Designing a nanobody against a bacterial SWIM-type domain-containing protein

The target is a bacterial SWIM-type domain-containing protein, with the sequence: MARITLFAQSDAEEPFEVVFTREDGKLTIRCNCPEGISDRICEHKTRLASNDYLMLANPGEMRELMEAHLWVIQSPVSDLLLRLFDLQRDDKQDDRLREKIEHEIALAMKEGSLIDSP

The starting nanobody, numbered sequentially like the target, is: QVQLVESGGGSVQAGGSLRLSCAASGSISFGNNAAWFRQAPGKGREGVAVIHLEGYYADAVKGRFTISQDNAKNTLYLQMNSLKPEDTAMYYCAAAHMLRLGAPIGSPGVYDYWGQGTQVTVSS

Co-folded model of the target and the binder:
Amino acid sequence: MARITLFAQSDAEEPFEVVFTREDGKLTIRCNCPEGISDRICEHKTRLASNDYLMLANPGEMRELMEAHLWVIQSPVSDLLLRLFDLQRDDKQDDRLREKIEHEIALAMKEGSLIDSP
Amino acid sequence: QVQLVESGGGSVQAGGSLRLSCAASGSISFGNNAAWFRQAPGKGREGVAVIHLEGYYADAVKGRFTISQDNAKNTLYLQMNSLKPEDTAMYYCAAAHMLRLGAPIGSPGVYDYWGQGTQVTVSS
């Protein structure tokens, strides 16, 4: 099992904790924010998974952010994230599709998605 | 709203140097997902330099141009040395939220956001 813990920007007193775990060839991603505790998608998981250093609360974690991102782009959750970003960029107002993709991302992050072995 | 703004273009004699900058605002960072492209009159947009995992430089600029970034300022740079008249073009910075492994990183089609461009003119 390999584990990367990153701290995400927060309006709260403490940063939120986002944990990337590789176990049995599966990648899971968890966040302790209110949405993450409810096993829903949140911007903390989404932005850190896409290598967005502006979401990082601790700038000394840049190398860990990149390593976590490499796990993501080797997994099928990256395809779902790309679809979500495409909807956001194109400003499409298909709430049903967006919510379906968001649900699929949340489920993949919770239950795990296979990573291509090194 | 994402906005990319290039600066640092201008006119220079052959053999000279220029440094281009691209400032990003909004909810995008330059992570591993940023590039410089250029377009000469009558030509298509071509990839010049890319920051993505393995990196990339067009053969025509290798050894003369260097891409870099300053994460604290969320700014992308292109240092251009030993400039030639053939480098005359509009230079664009480009970014994506994420690029998949194996993406055609020299292709403009994989980048989500583009700046307005900055003109570089190199005279003989």

All structures and binding effects described here are predicted by computation, and none has been measured.

The first mutant, H97→R + M98→L + D112→E in the binder's CDR3, has higher predicted affinity than the starting design. R97 keeps the histidine's contact with target F85 and adds a hydrogen bond to Q88. L98 stays against target S78, L81, L82 and F85, giving up methionine's reach to S50, H69 and I73. E112 loses the salt bridge to target R89 but still touches it, and escapes a likely repulsion from D86. Any of these changes could carry the gain. This mutant becomes the template, the best design so far, on which further mutations are made.

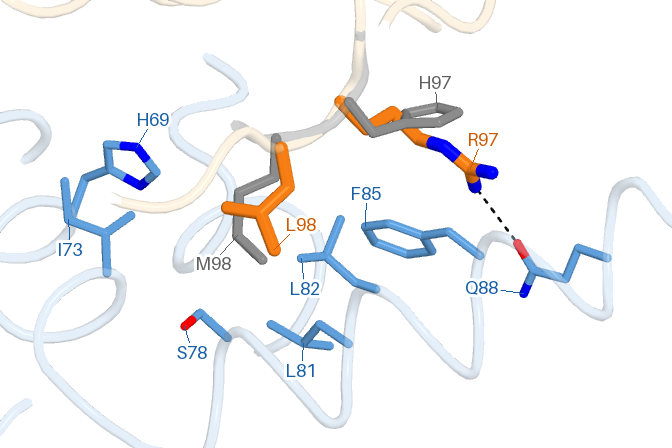
M98→L and H97→R near target H69, I73, S78, L81, L82, F85 and Q88, with old side chains gray, new ones orange and target residues blue. The close-ups each come from a single predicted structure, whose polar contacts are dashed; the description keeps to bonds found in a majority of the models.

R100→Y, also in CDR3, is predicted to be very harmful. The template's arginine forms a salt bridge with target D79 and lies against L82, whereas the mutant cannot be placed reliably on the target. Losing a positive charge beside an acidic surface is a plausible cause, as is the rigid bulk of the ring.

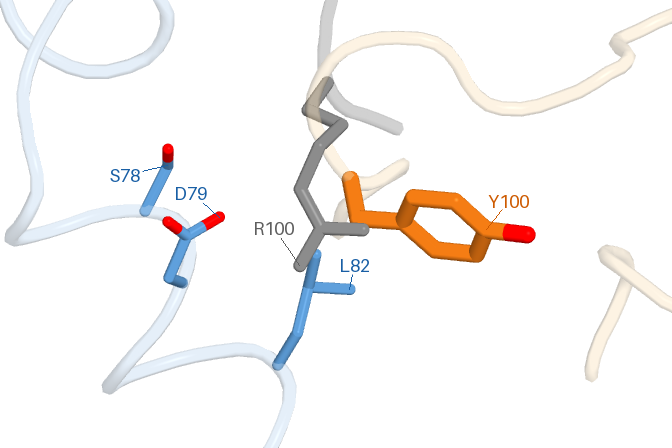
R100→Y, overlaid on the template's pose, with target S78, D79 and L82.

In CDR1, S27→R + N32→G is predicted to be helpful. Serine only grazed target L54, and R27 does little more, brushing D52 and L54. G32 gives up asparagine's packing on target M66 and just reaches S50. The gains lie elsewhere: the backbone of binder G31 hydrogen-bonds to target N51, framework N71 meets M62, and L98 meets S50, although binder L53 loses a contact with I73. Glycine may let the loop settle better, but the two mutations are not tested separately. Both enter the template.

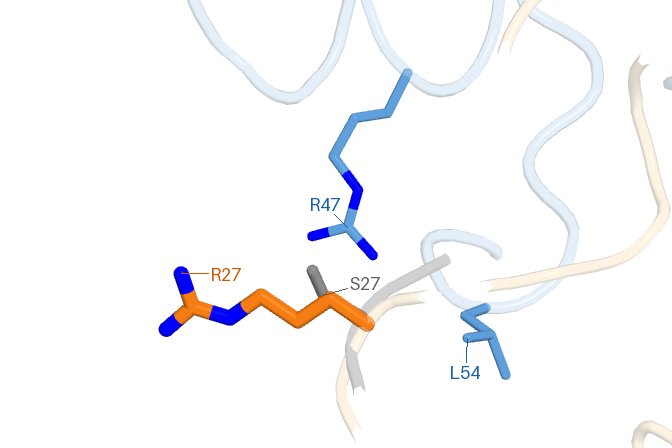
S27→R with target R47 and L54.

Predicted affinity is much lower for G31→T + L53→Y + E112→D. In the template, G31 makes its backbone bond to target N51, L53 in CDR2 rests on M66 and L70, and E112 touches R89. The mutant has no dependable binding pose. Threonine could restrict the loop, or tyrosine could crowd the hydrophobic patch. Aspartate at 112 is a weaker suspect, since the starting design accommodates it.

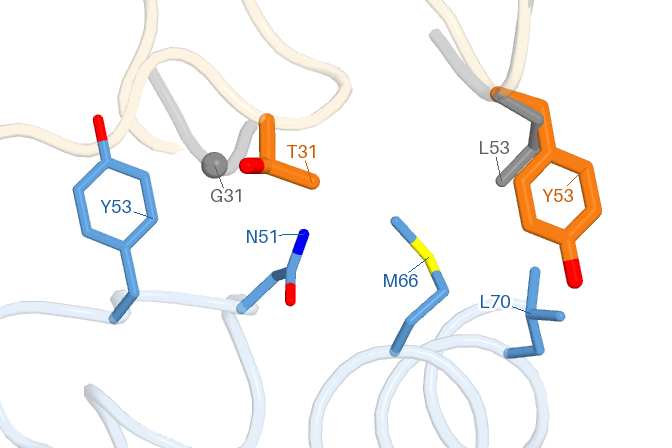
G31→T and L53→Y, overlaid on the template's pose, with target N51, Y53, M66 and L70.

The CDR3 mutant L101→W + Y111→W + E112→Q is predicted to be strongly harmful. W101 keeps leucine's contact with target I73 and extends to Q74 and P118. W111 loses tyrosine's faint touch on target R89, and Q112 only skims L82, D86 and R89. Binder Y113 picks up R89, while L98 loses target S50 and L99 loses H69. Removing the negative charge near R89 may matter, or the tryptophans may displace the loop. A side chain that touches more of the target does not guarantee a better design.

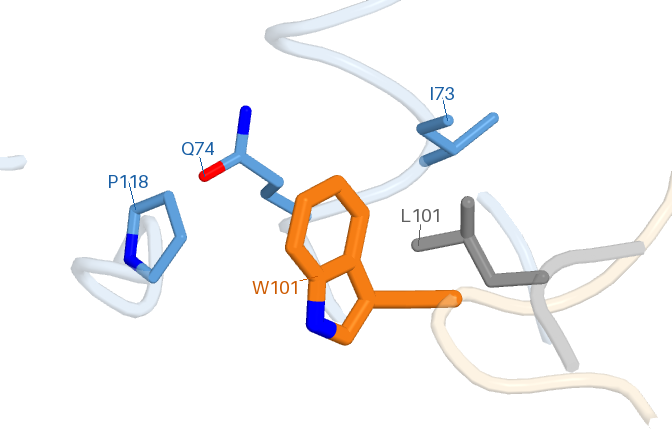
L101→W with target I73, Q74 and P118.

With F30→L + L98→I, predicted affinity falls sharply. The backbone bond from binder residue 30 to target Y53 fades to a light touch. The hydrogen bonds from binder S29 to target D52 and from G31 to N51 also vanish, though S29 still packs there and N74 gains L54. I98 keeps the main hydrophobic contacts and trades target S50 for H69, which L99 loses. Phenylalanine may hold CDR1 in shape for its hydrogen bonds, but the isoleucine could share the blame.

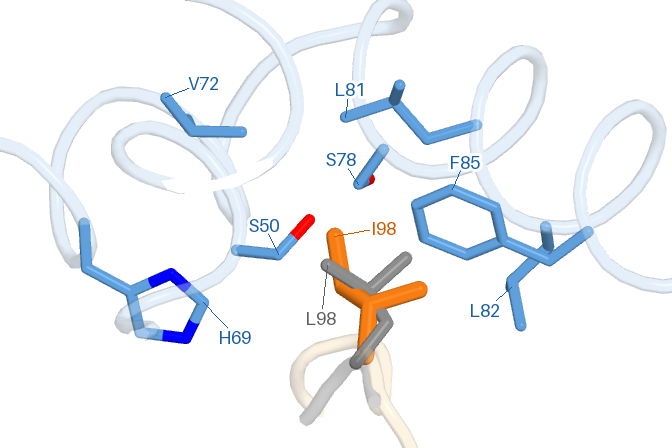
L98→I with target S50, H69, V72, S78, L81, L82 and F85.

S29→H + G31→P + L53→Q is also predicted to be very harmful, and no convincing complex emerges. The template's S29 hydrogen-bonds to target D52 and fits against Y53 and L54, where histidine may be too large. Proline constrains the backbone at 31 and has no amide hydrogen to donate, which could disrupt the bond to target N51. Glutamine brings a polar group to target M66 and L70.

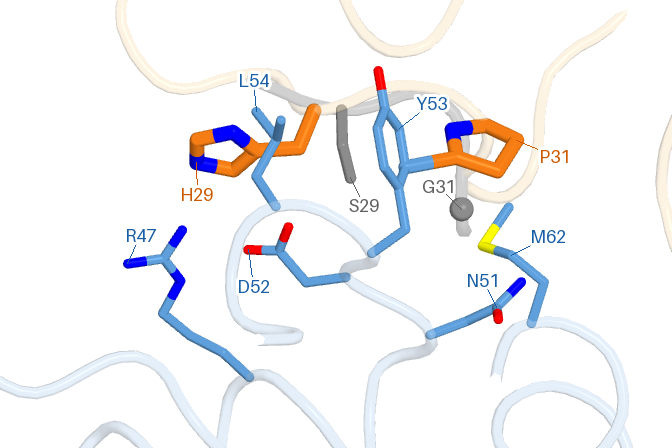
S29→H and G31→P with target R47, N51, D52, Y53, L54 and M62.

For R97→N + L98→G, the predicted affinity is far lower. The template's two residues both cover target F85, with R97 also bonding to Q88 and L98 extending over S50, S78, L81 and L82. The mutant's position on the target is uncertain. Asparagine is much shorter than arginine and glycine has no side chain, so the pair probably leaves this hydrophobic surface uncovered.

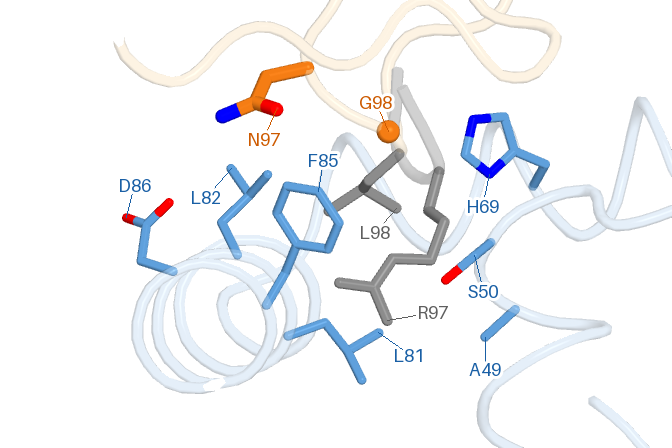
L98→G and R97→N with target A49, S50, H69, L81, L82, F85 and D86.

A large drop in predicted affinity follows G31→D + L53→P + G109→H, again without a trustworthy pose. Aspartate replaces the flexible glycine that bonds to target N51, and proline replaces the leucine on M66 and L70, possibly bending CDR2. G109 in CDR3 only grazed target R89, but histidine adds bulk there. The result cannot be assigned to any one mutation.

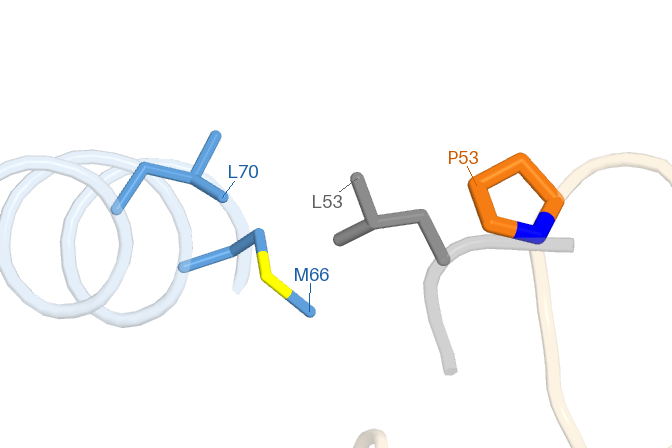
L53→P, overlaid on the template's pose, with target M66 and L70.

L98→N + R100→F is predicted to be severely harmful and yields no well-defined complex. Asparagine resembles leucine in size but is polar, a poor match for target L81, L82 and F85. Phenylalanine removes the arginine that, in the current template, lies on target L82 and pairs with D86. This agrees with the tyrosine result at 100, although here the effect is mixed with that of position 98.

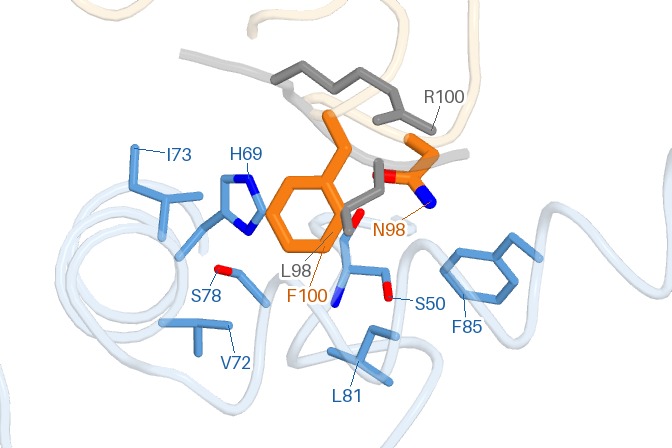
L98→N and R100→F with target S50, H69, V72, I73, S78, L81 and F85.

The single mutation L53→M is predicted to be harmless, with no clear gain. Methionine rests on target M66 and L70 just as leucine does, suggesting that this patch accepts either flexible hydrophobic side chain. The template keeps its leucine.

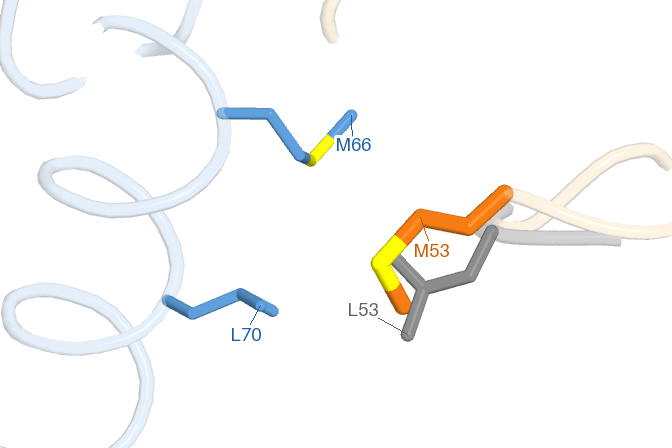
L53→M with target M66 and L70.

Predicted affinity is much lower with L53→D + L98→F, for which no reliable pose is found. Aspartate puts a charge where leucine met target M66 and L70, and burying a charge is costly. Phenylalanine keeps position 98 hydrophobic but may not fit the space that leucine fills beside target L81, L82 and F85. Either could be enough.

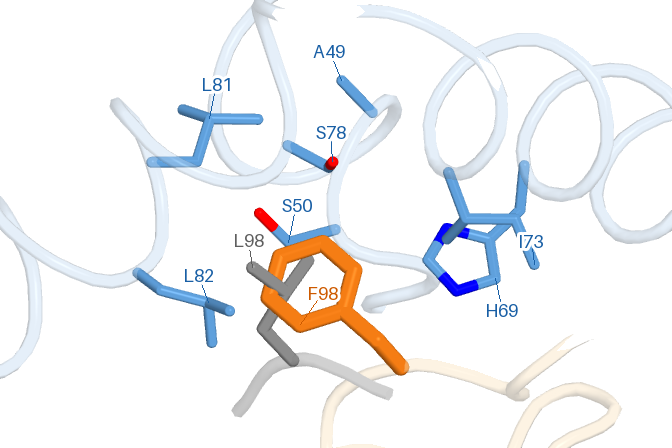
L98→F with target A49, S50, H69, I73, S78, L81 and L82.

N33→A, in CDR1, is predicted to be helpful. Neither asparagine nor alanine makes a lasting contact with the target. Elsewhere, binder L53 regains target I73, while L98 loses S50 and L99 loses H69. These shifts do not clearly explain the gain, which may come indirectly from how the loops sit. The mutant becomes the template.

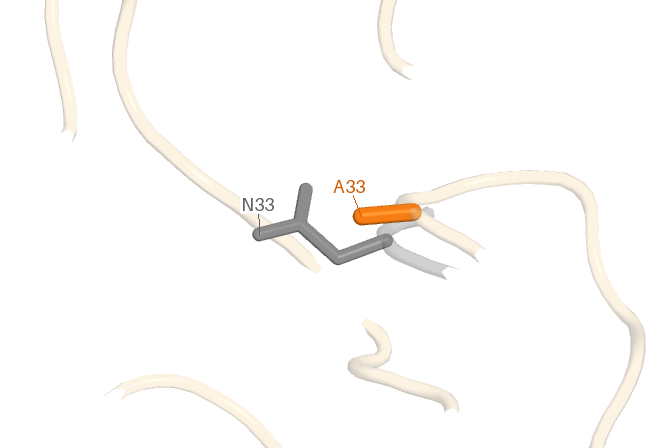
N33→A, with no target residue close enough to draw.

R27→P + G32→V + L98→I gives a much lower predicted affinity. In this template R27 forms a salt bridge with target E43, despite lying near the like-charged R47, and proline makes no stable contact. V32 presses on target S50, N51 and H69, where glycine barely approached the surface. I98 keeps target S78, L82 and F85 but loses L81. The missing salt bridge, a stiffer or crowded CDR1, and isoleucine's different branching are all possible causes.

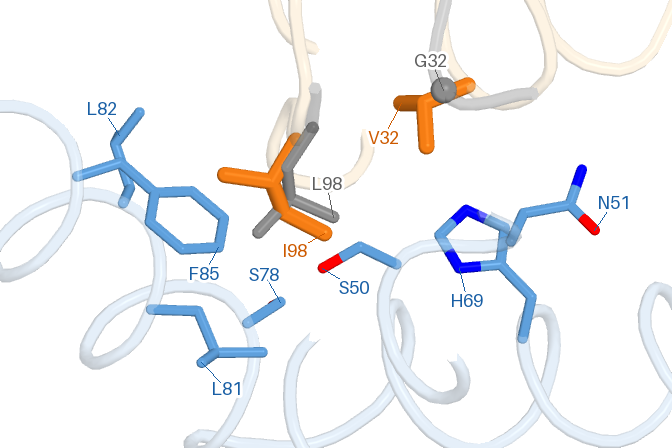
L98→I and G32→V with target S50, N51, H69, S78, L81, L82 and F85.

F30→H + L53→V is predicted to be very harmful. H30 keeps the backbone bond to target Y53, and V53 touches L70 and I73 as leucine did, so the contacts do not explain the loss. Phenylalanine may support the loop from within, or the shorter valine may pack less snugly.

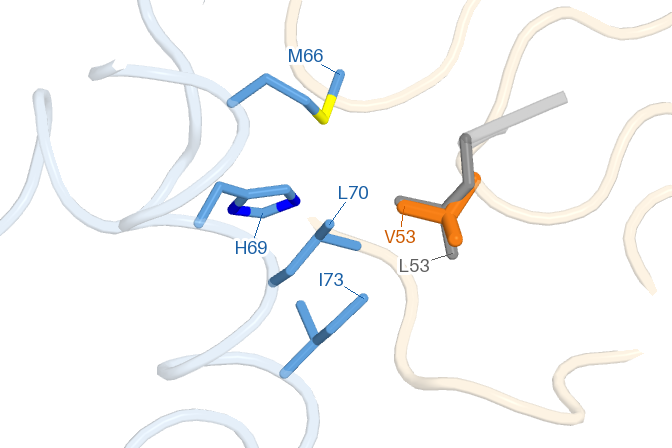
L53→V with target M66, H69, L70 and I73.

The best design overall carries S27→R + N32→G + N33→A + H97→R + M98→L + D112→E. Its predicted affinity is far higher than that of the starting design, and its interface is modelled with confidence. Its sequence is: QVQLVESGGGSVQAGGSLRLSCAASGRISFGGAAAWFRQAPGKGREGVAVIHLEGYYADAVKGRFTISQDNAKNTLYLQMNSLKPEDTAMYYCAAARLLRLGAPIGSPGVYEYWGQGTQVTVSS

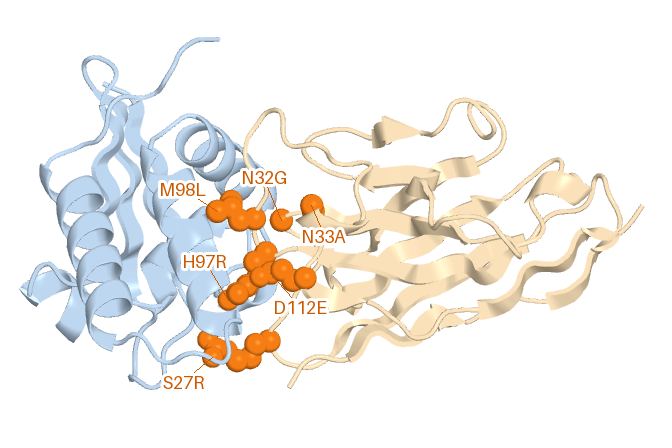
The final complex, with the target pale blue, the binder pale orange and side chains that differ from the start as orange spheres.

For this target, the predictions favor a binder that covers the hydrophobic faces of its helices. Binder L98 sits on target S78, L81, L82 and F85, and R97 adds packing on F85 and hydrogen bonds to its backbone and to Q88. Leucine or methionine suits binder position 53, beside target L70, with L101 on neighboring I73. Arginine is favored at 100, against target L82 and near acidic residues, although its salt bridge does not persist in the final model. E112 rests on target R89.

Around target N51 to L54, the predictions favor hydrogen bonds from a CDR1 built largely of small residues. Binder S29 bonds to target D52, and the backbones of F30 and G31 to Y53 and N51, while framework N71 and N74 also hold Y53. Phenylalanine at 30, glycine at 31 and 32, and alanine at 33 accompany this arrangement, and R27 reaches target E43.

The clearest thing to avoid is tyrosine in place of binder R100. The predictions also disfavor mutants with polar residues at 53 or 98, other shapes in place of L98, replacements for F30, tryptophans at 101 and 111, or prolines and added bulk at the CDR1 glycines. Those mutations appear only in combination, so each is a caution whose individual effect is unknown.